Designing a nanobody against a PepSY domain-containing protein

A lone methionine lies among the strands that form the binding site on this target, a PepSY domain-containing protein from Bradyrhizobium sp. These strands mix nonpolar side chains with polar and charged ones, and helices bearing several acidic residues complete the site.

Target sequence: MAGDSAESSKASEQEALQVEIDRFKTASISLREALSIAQERQAGSRAVDAGFDGETGAPTYQVRMVKGNRLWETTIDALTGNTIKTAVVSSLDDLEAHDRELLVRLRNVRPELLDGIAVAERATGGKAISAGLMVDKGRLQFVIVCVDGNDLKQVLLEPPAAAAGVKR

Starting nanobody (VHH) sequence: QVQLQESGGGLVQPGGSLRLSCAASGTASRRYFLGWYRQAPGKERELVASIHYNGGPYYAESVEGRFTISRDNVKNTLYLQMNSLKPEDTAMYYCRDDPRFSWGQGTQVTVSS

Modelled complex:
């Protein structure tokens, strides 16, 4: 029988991470499926963020999409695929200039976040738990976090055809 | 859902140090990326430092070697240790939970003699 060690706070952090990973593994719906479900409900939308949430009761996916002049969030039950709620997060006019520029760069990129997830899952052998956008060194990146066994692996993907041009 | 609260700014002499803190509340499982940005008067916000899950930190060239970003996942808190401060570091500093399009209210750092 092993006693407690001086590393109990690190063990607590590792346990919390493992709980989230274990809850994600119970999901019947993948992150890719959740994005597809959310986008089908909002034709013409484009996904900009998605992630698993196992902390607040039943496990869900939260998917953020741009459609029209609005940023939307759809919450999807990770066990059934049912839409729990869809809500406006903000008008795009209310975003800081940094965020608006990120979305402008996304318009000049052909791959969807779903495509980035597929690449990341193949590269890691894992299953994506979150996906989003960032700018790294002036370039738009897809950022995918995958679960592989008990580990989280991050993949940065620069989608092709990122162009800087905008109308005057 | 996520709320960000910056603190630790103030007035400091050139060469001095400050430590900024950003407390995040809300859904903790979503903090895969956290970053510090700054905005000087009349300029746009720029990335200063960020920290990635399982990756090393990133620093803007202008602060590398002087600033250190770190995080405490138990407390859901992001830190920026700023040493050897220069007048050019004067700005409002914001933390951000990329990619959630969320910003804190900011904390002012002023470096003057």
């Amino acid at each position: 029988m092993a006693g407690d060690s001086a590393e109990s706070s690190k063990a607590s952090e590792q346990e919390a991470l493992q709980v989230e990973i274990d809850r994600f593994k119970t999901a019947s719906i993948s992150l890719r499926e959740a994005l597809s479900i959310a986008q089908e409900r909002q034709a013409g939308s484009r996904a900009v963020d998605a992630g698993f949430d196992g902390e607040t009761g039943a496990p869900t996916y939260q998917v953020r999409m741009v459609k029209g002049n609005r940023l939307w969030e759809t919450t999807i039950d990770a066990l059934t695929g049912n839409t729990i709620k869809t809500a406006v997060v903000s008008s795009l006019d209310d975003l800081e200039a940094h965020d608006r520029e990120l979305l402008v760069r996304l318009r000049n990129v052909r791959p969807e976040l779903l495509d980035g997830i597929a690449v990341a899952e193949r590269a890691t052998g894992g299953k994506a738990i979150s996906a989003g956008l960032m700018v790294d060194k002036g370039r738009l990146q897809f950022v995918i976090v995958c679960v592989d066994g008990n580990d989280l692996k991050q993949v940065l993907l620069e989608p092709p055809a990122a162009a800087a041009g905008v109308k005057r | 859902q996520v709320q960000l609260q910056e603190s630790g700014g103030g007035l400091v002499q050139p060469g001095g140090s400050l430590r900024l803190s950003c407390a995040a509340s809300g859904t903790a499982s979503r903090r895969y990326f956290l970053g510090w940005y700054r905005q000087a008067p009349g300029k746009e916000r720029e990335l200063v430092a960020s920290i990635h899950y399982n990756g090393g930190p990133y620093y803007a060239e202008s602060v590398e070697g002087r600033f250190t970003i770190s995080r405490d996942n138990v407390k859901n808190t992001l830190y920026l240790q700023m040493n050897s401060l220069k007048p050019e570091d004067t700005a409002m500093y914001y933390c951000r939970d990329d990619p959630r399009f969320s910003w804190g209210q900011g904390t002012q750092v002023t470096v003057s003699s």

All structures and binding outcomes here come from computation, and none has been measured. Residues are numbered sequentially along each chain, without an antibody numbering scheme. Every substitution is in the binder and is made on the parent sequence, meaning the best design so far.

1. What does A28D in CDR1 do? Prediction: Binding is essentially unchanged, and the parent sequence stays. The backbone of A28 hydrogen-bonds to target E55, whereas in the mutant's shifted pose the aspartate lies near target D53. Like charges generally repel, but no clear penalty appears.

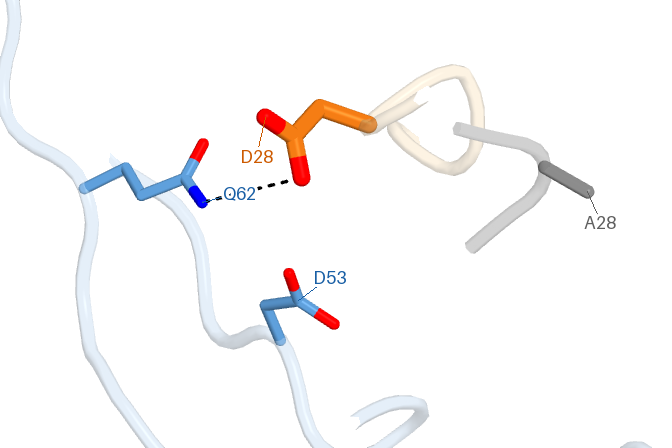
A28D, with the old side chain in gray, the new one in orange, and target D53 and Q62 in blue. Only one of the repeated predictions is pictured each time, with dashes for its possible hydrogen bonds; only those that persist from model to model count as bonds in the text.

2. How does R30H in CDR1 fare? Prediction: Affinity is about the same, so R30 remains. Arginine contacts target G51 and Q62 and hydrogen-bonds to the G51 backbone. Histidine bonds to the backbone of target F52 and rests against E20, F52 and I129, apparently an even trade.

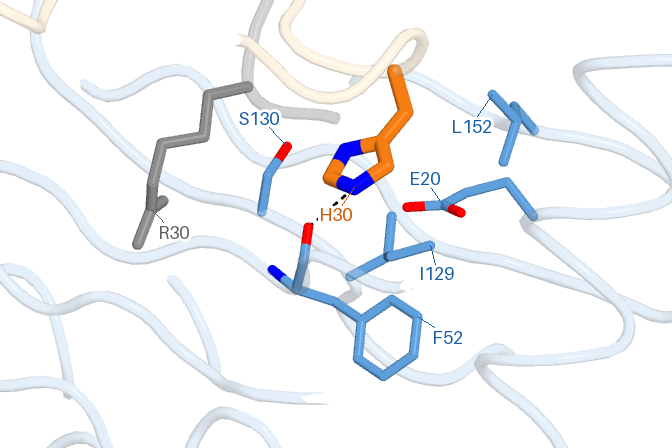
R30H with target E20, F52 and I129.

3. What follows from N54Q in CDR2 with P99L, R100K and F101Y in CDR3? Prediction: The mutant is expected to bind worse and is dropped. In the parent sequence, R100 forms salt bridges with target D49 and E73, while F101 lies among target V48, L71, L102 and L103. A hydroxyl may suit that nonpolar patch poorly, but the mutant cannot be placed reliably and no substitution is isolated.

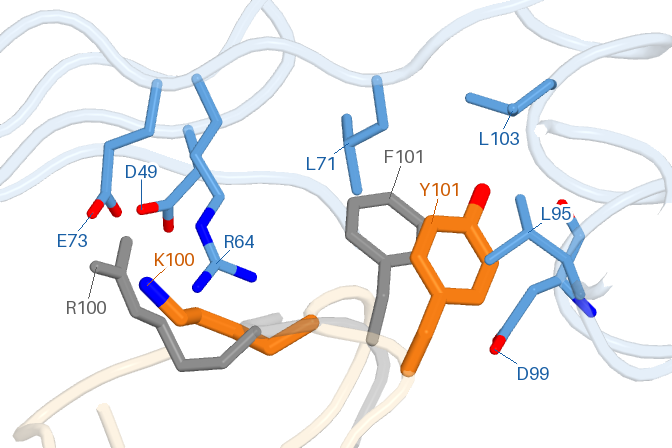
F101Y and R100K with target D49, R64, L71 and E73.

4. What about F33V in CDR1 with Y53F, N54D and Y58K in CDR2? Prediction: Computed affinity is lower, and the parent sequence stands. F33 normally touches target M134, V143 and Q154, Y53 meets target L17 and L152, and N54 bonds to the L152 backbone. Valine may cover too little surface, though the mutant's uncertain pose leaves the cause open.

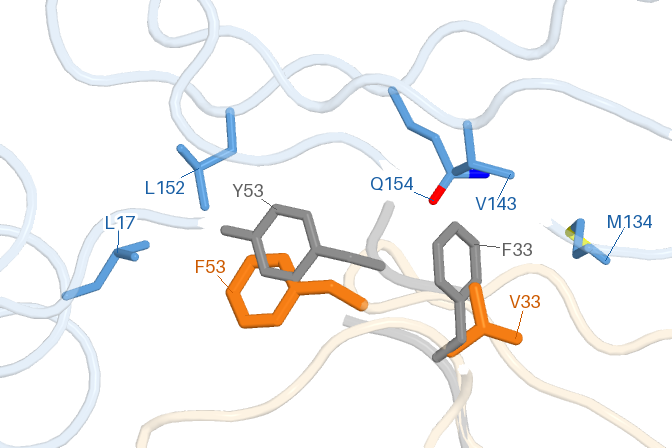
Y53F and F33V with target L17, M134, V143 and L152.

5. How does H52L in CDR2 affect the complex? Prediction: The mutant is predicted to bind better and becomes the parent sequence. Histidine rests on target M134; with leucine, the pose shifts and the side chain meets target V145, L152, K153 and Q154. An aliphatic group probably suits this surface of nonpolar side chains and the carbon stems of polar ones.

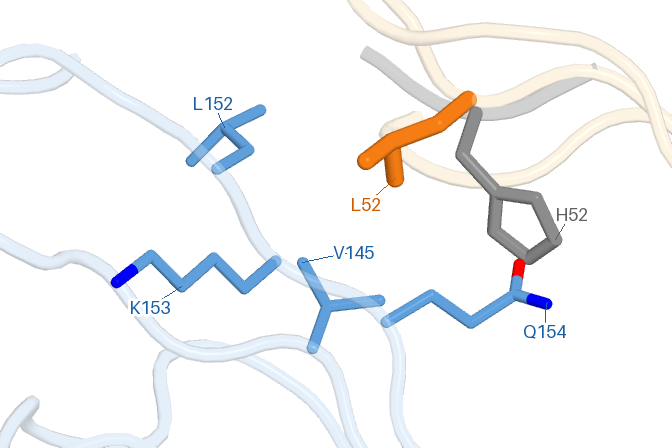
H52L with target V145, L152, K153 and Q154.

6. Do R96K and R100K in CDR3 alter binding? Prediction: Modelled binding holds level, and neither is kept. R96 forms a salt bridge with target D99, as R100 does with target D49 and E73. The lysines only graze these partners, suggesting that the precise arginine pairings add little.

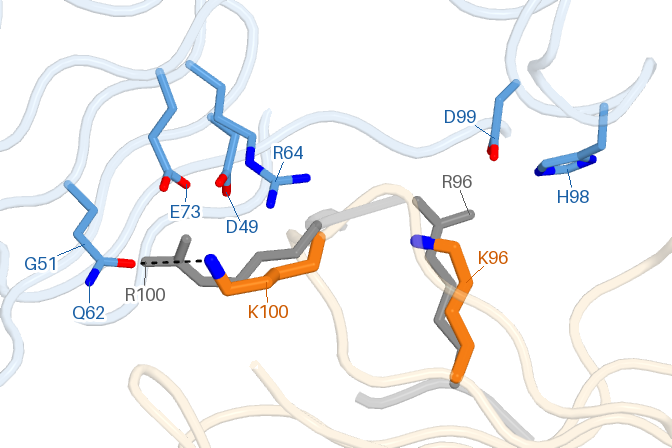
R96K and R100K with target D49, E73 and D99.

7. What does N54D in CDR2 do alone? Prediction: Computed affinity hardly moves, so N54 stays. In the current pose, asparagine lies against target L17, while aspartate only skims target L152, K153 and Q154. The lost contact seems to matter little.

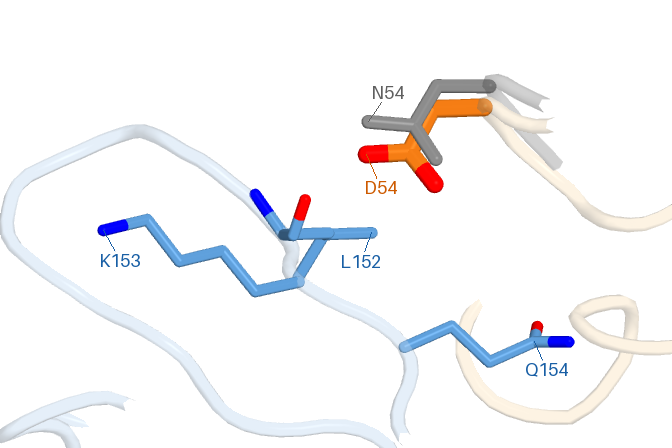
N54D with target L152, K153 and Q154.

8. What is the effect of R100Q in CDR3? Prediction: Binding is unchanged, as is the parent sequence. The pose shifts, and glutamine keeps the backbone hydrogen bond to target R64 while losing the salt bridges to target D49 and E73. Removing a positive charge beside R64 may offset that loss.

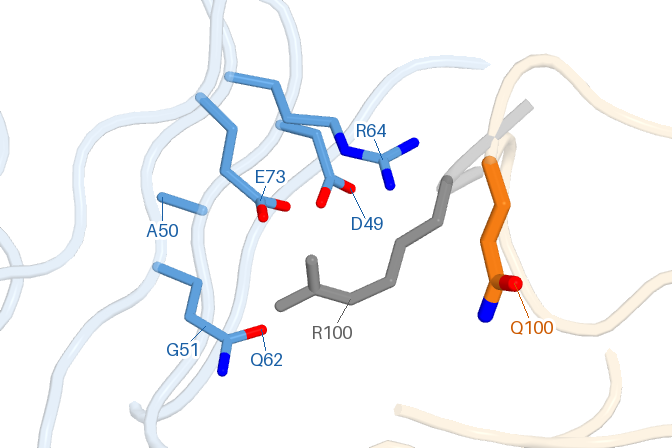
R100Q with target D49, R64 and E73.

9. How does P99N in CDR3 compare? Prediction: The mutant is expected to bind about as well and is not adopted. Proline sits against target G132 and L133. Asparagine instead meets target D49, which loses its salt bridge to binder R100, at no evident net cost.

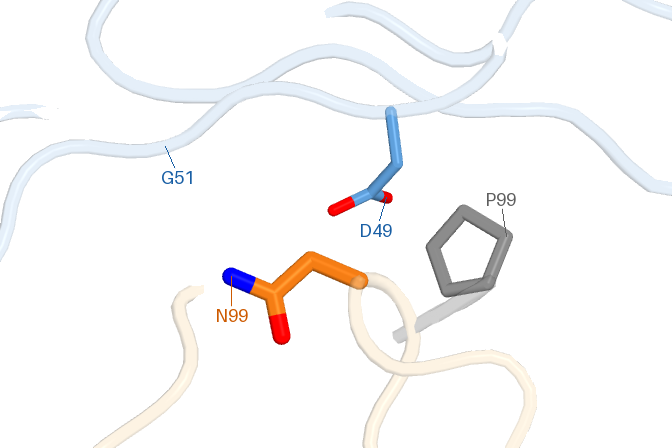
P99N with target D49 and G51.

10. What happens with F33Y, N54D, D98E and P99T, spread across the CDRs? Prediction: Modelled affinity is similar, and none is carried forward. Tyrosine keeps phenylalanine's contact with target V143 and trades target Q154 for V145. The other new side chains make only glancing contacts, so the mutant seems to offer little additional packing.

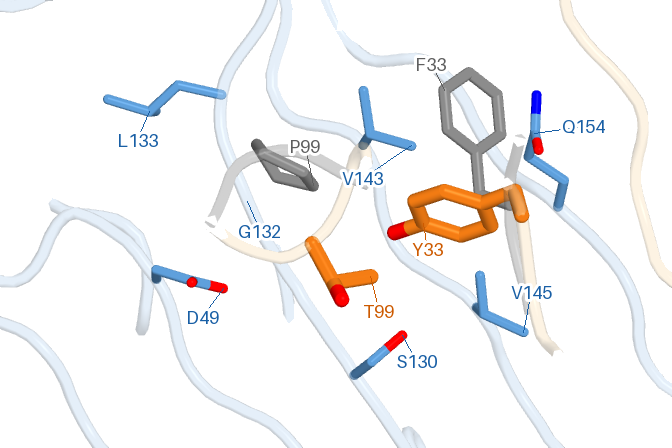
F33Y and P99T with target S130, V143, V145 and Q154.

11. What does F101L in CDR3 bring? Prediction: The computed stability of the complex is much the same, and F101 stays. Leucine retains the contacts with target L71, D99 and L103, losing the one with V48. This patch apparently accepts a nonpolar side chain without an aromatic ring.

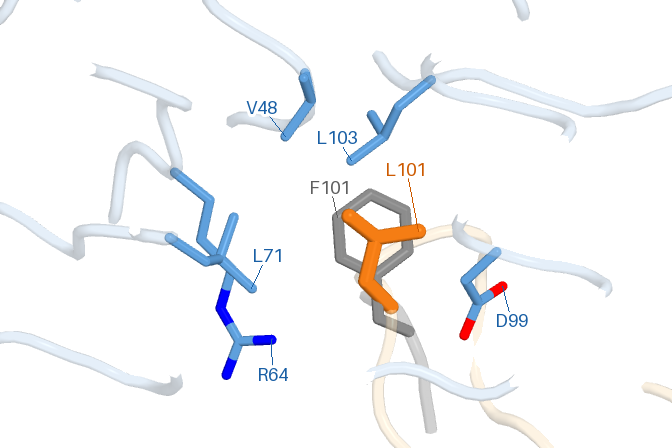
F101L with target V48, L71, D99 and L103.

12. How do R30N in CDR1, Y53W in CDR2, and R100E and F101K in CDR3 act together? Prediction: Binding is sharply reduced in the model, and the mutant is discarded. No dependable pose emerges. Judging from the parent sequence, glutamate would face acidic target D49 and E73, and lysine would bring charge to target V48, L71 and L103. Either could hurt, as could the other substitutions.

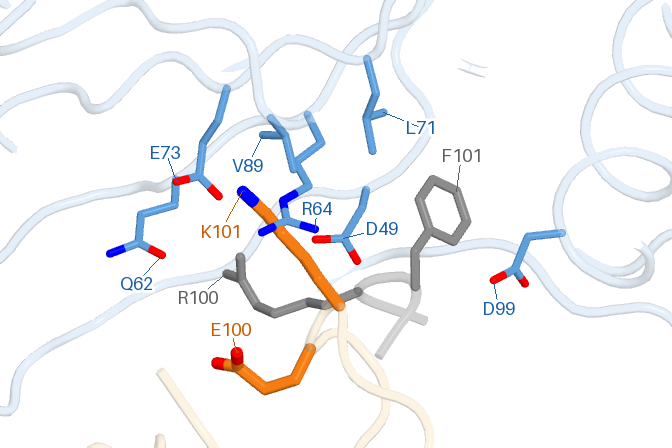
F101K and R100E with target D49, R64, L71 and E73.

13. What results from A28T and F33L in CDR1? Prediction: Expected affinity is much higher, and both enter the parent sequence. Threonine brushes target E55, where alanine has no consistent partner. Leucine keeps the contact with target Q154 and moves from target V143 to V145. Hydrogen bonds appear from the binder's S29 backbone to target E55, from binder S50 to target Q154, and from binder Y53 to the target Q14 backbone, although binder R100 loses its bridge to target D49. The smaller leucine may let the loops settle closer, but the gain belongs to the pair.

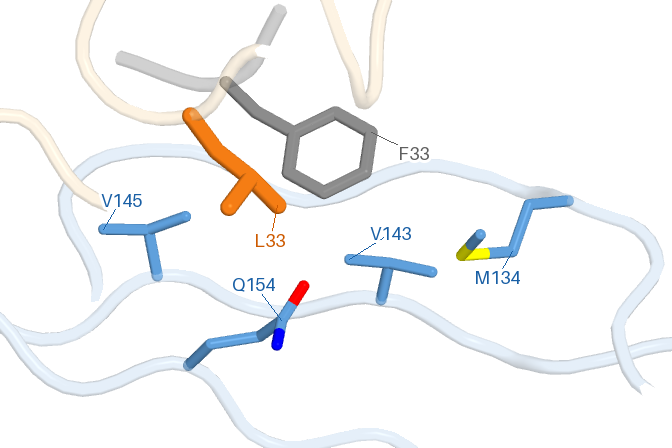
F33L with target M134, V143, V145 and Q154.

14. What do P99T and F101M in CDR3 do together? Prediction: Modelled binding is about equal, so the parent sequence is retained. Position 99 moves from target G132 to S130. Methionine, like phenylalanine, touches target V48 and L71, but exchanges L103 for D99. Binder R96 gains a hydrogen bond to the target L133 backbone as binder S50 loses its bond to target Q154, perhaps balancing out.

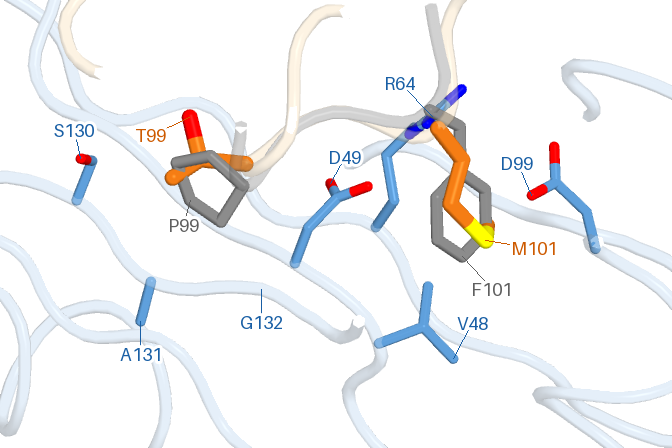
F101M and P99T with target V48, D99, S130 and G132.

15. And P99T by itself? Prediction: It is predicted to destabilize the complex and is set aside. Proline's contact with target G132 gives way to a faint one with target D49, and binder S29 loses its backbone bond to target E55. Comparison with mutant 14 suggests that M101 compensates for threonine here.

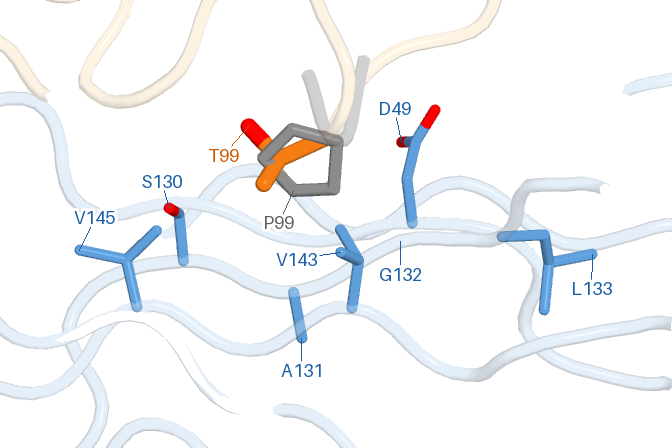
P99T with target D49, S130 and G132.

16. What comes of Y32L in CDR1, Y58K in CDR2, and P99T and F101M in CDR3? Prediction: Computed binding is improved, making this the parent sequence. L32 keeps tyrosine's contacts with target I129 and L152 but loses its hydrogen bond to target E20. Position 58 trades a hydrogen bond to target D136 for contact with target Q154. T99 leaves proline's place at target G132, bonding to S130 and touching A131 and V143. M101 keeps target V48 and L71, reaches D99 and L102, and forms backbone bonds to target D49 and R64. Since the CDR3 pair is neutral in mutant 14, Y32L, Y58K or both probably contribute, perhaps by helping that loop seat.

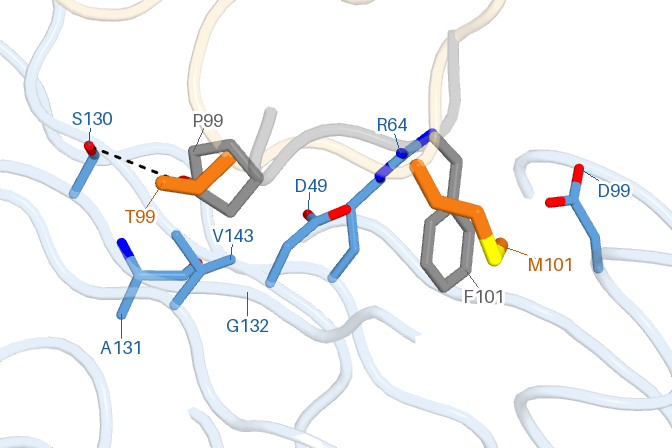
F101M and P99T with target D49, R64, S130 and V143.

17. How does the complex respond to N54H in CDR2 with M101D in CDR3? Prediction: The mutant is expected to bind far worse and is not kept. N54 normally leans on target L17, and M101 on target V48, L71 and L102. Aspartate would put a short, charged group in that nonpolar patch, near acidic target D99. This is a plausible cause, but the pose is unresolved and histidine may share responsibility.

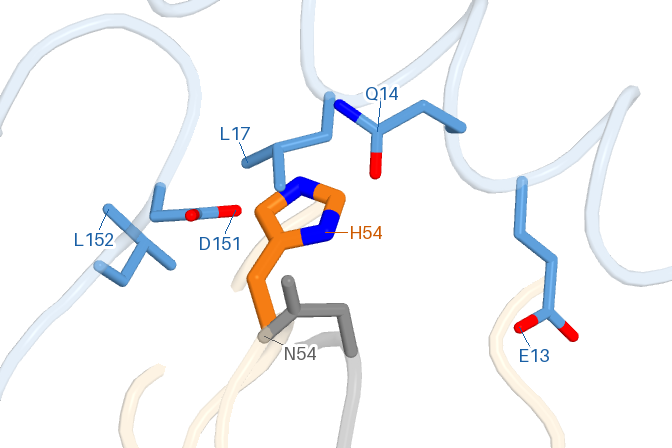
N54H with target E13, Q14, L17 and L152.

18. What does S29V in CDR1 do? Prediction: Modelled affinity is lower, so S29 stays. Serine makes only light contact around target E20 and F52, whereas valine presses on target I129 and bonds through its backbone to target S130. The pose shifts: binder L32 moves from target I129 and L152 to S130 and A131, and binder T28 leaves target E20. Valine's new contacts seem to come at its neighbours' expense.

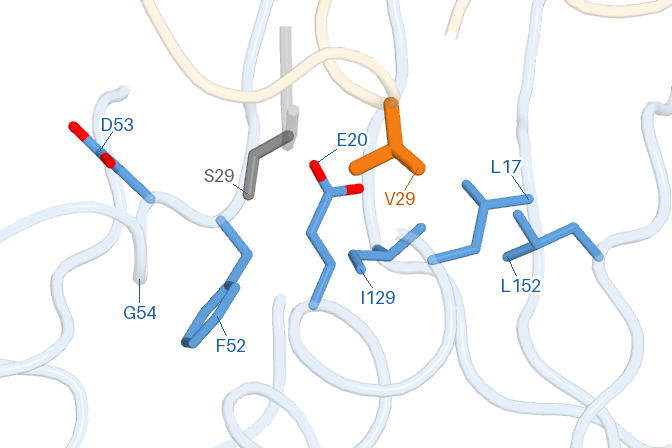
S29V with target E20, F52, I129 and L152.

The best design overall is mutant 16, which carries A28T, Y32L, F33L, H52L, Y58K, P99T and F101M. It is predicted to bind far better than the starting nanobody, and its interface is modelled with confidence.

Final sequence: QVQLQESGGGLVQPGGSLRLSCAASGTTSRRLLLGWYRQAPGKERELVASILYNGGPKYAESVEGRFTISRDNVKNTLYLQMNSLKPEDTAMYYCRDDTRMSWGQGTQVTVSS

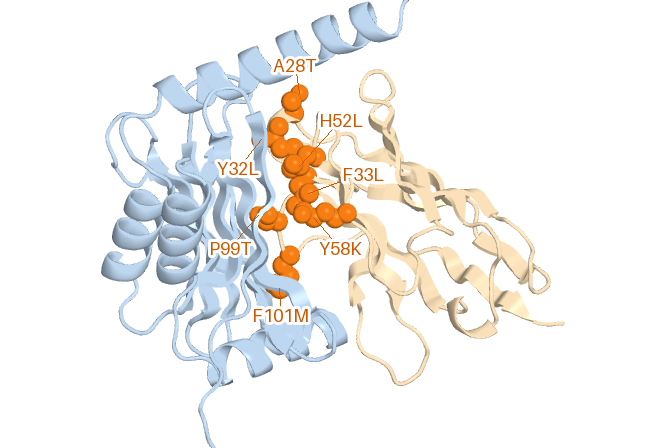
The final complex, with the target in pale blue, the binder in pale orange, and side chains that differ from the start as orange spheres.

The predictions favor aliphatic side chains against the target strands bearing I129, V145, L152 and Q154. Binder leucines 32, 33 and 52 cover this surface, though only L52 has its benefit shown in isolation. In the binder framework, Y37 and L47 cover target M134, E44 and R45 pair with target R105 and E96, and W103 bonds to target D99; no mutant tests these positions.

At binder position 101, the predictions favor a nonpolar side chain (phenylalanine, leucine or methionine) for the patch around target L71. Threonine at binder position 99 can bond to target S130, but its value depends on accompanying substitutions. Position 100 accepts lysine or glutamine, so its salt bridges appear dispensable. The choices to avoid are valine at 29, P99T alone and, on the weaker evidence of combined substitutions, a charged side chain at 101.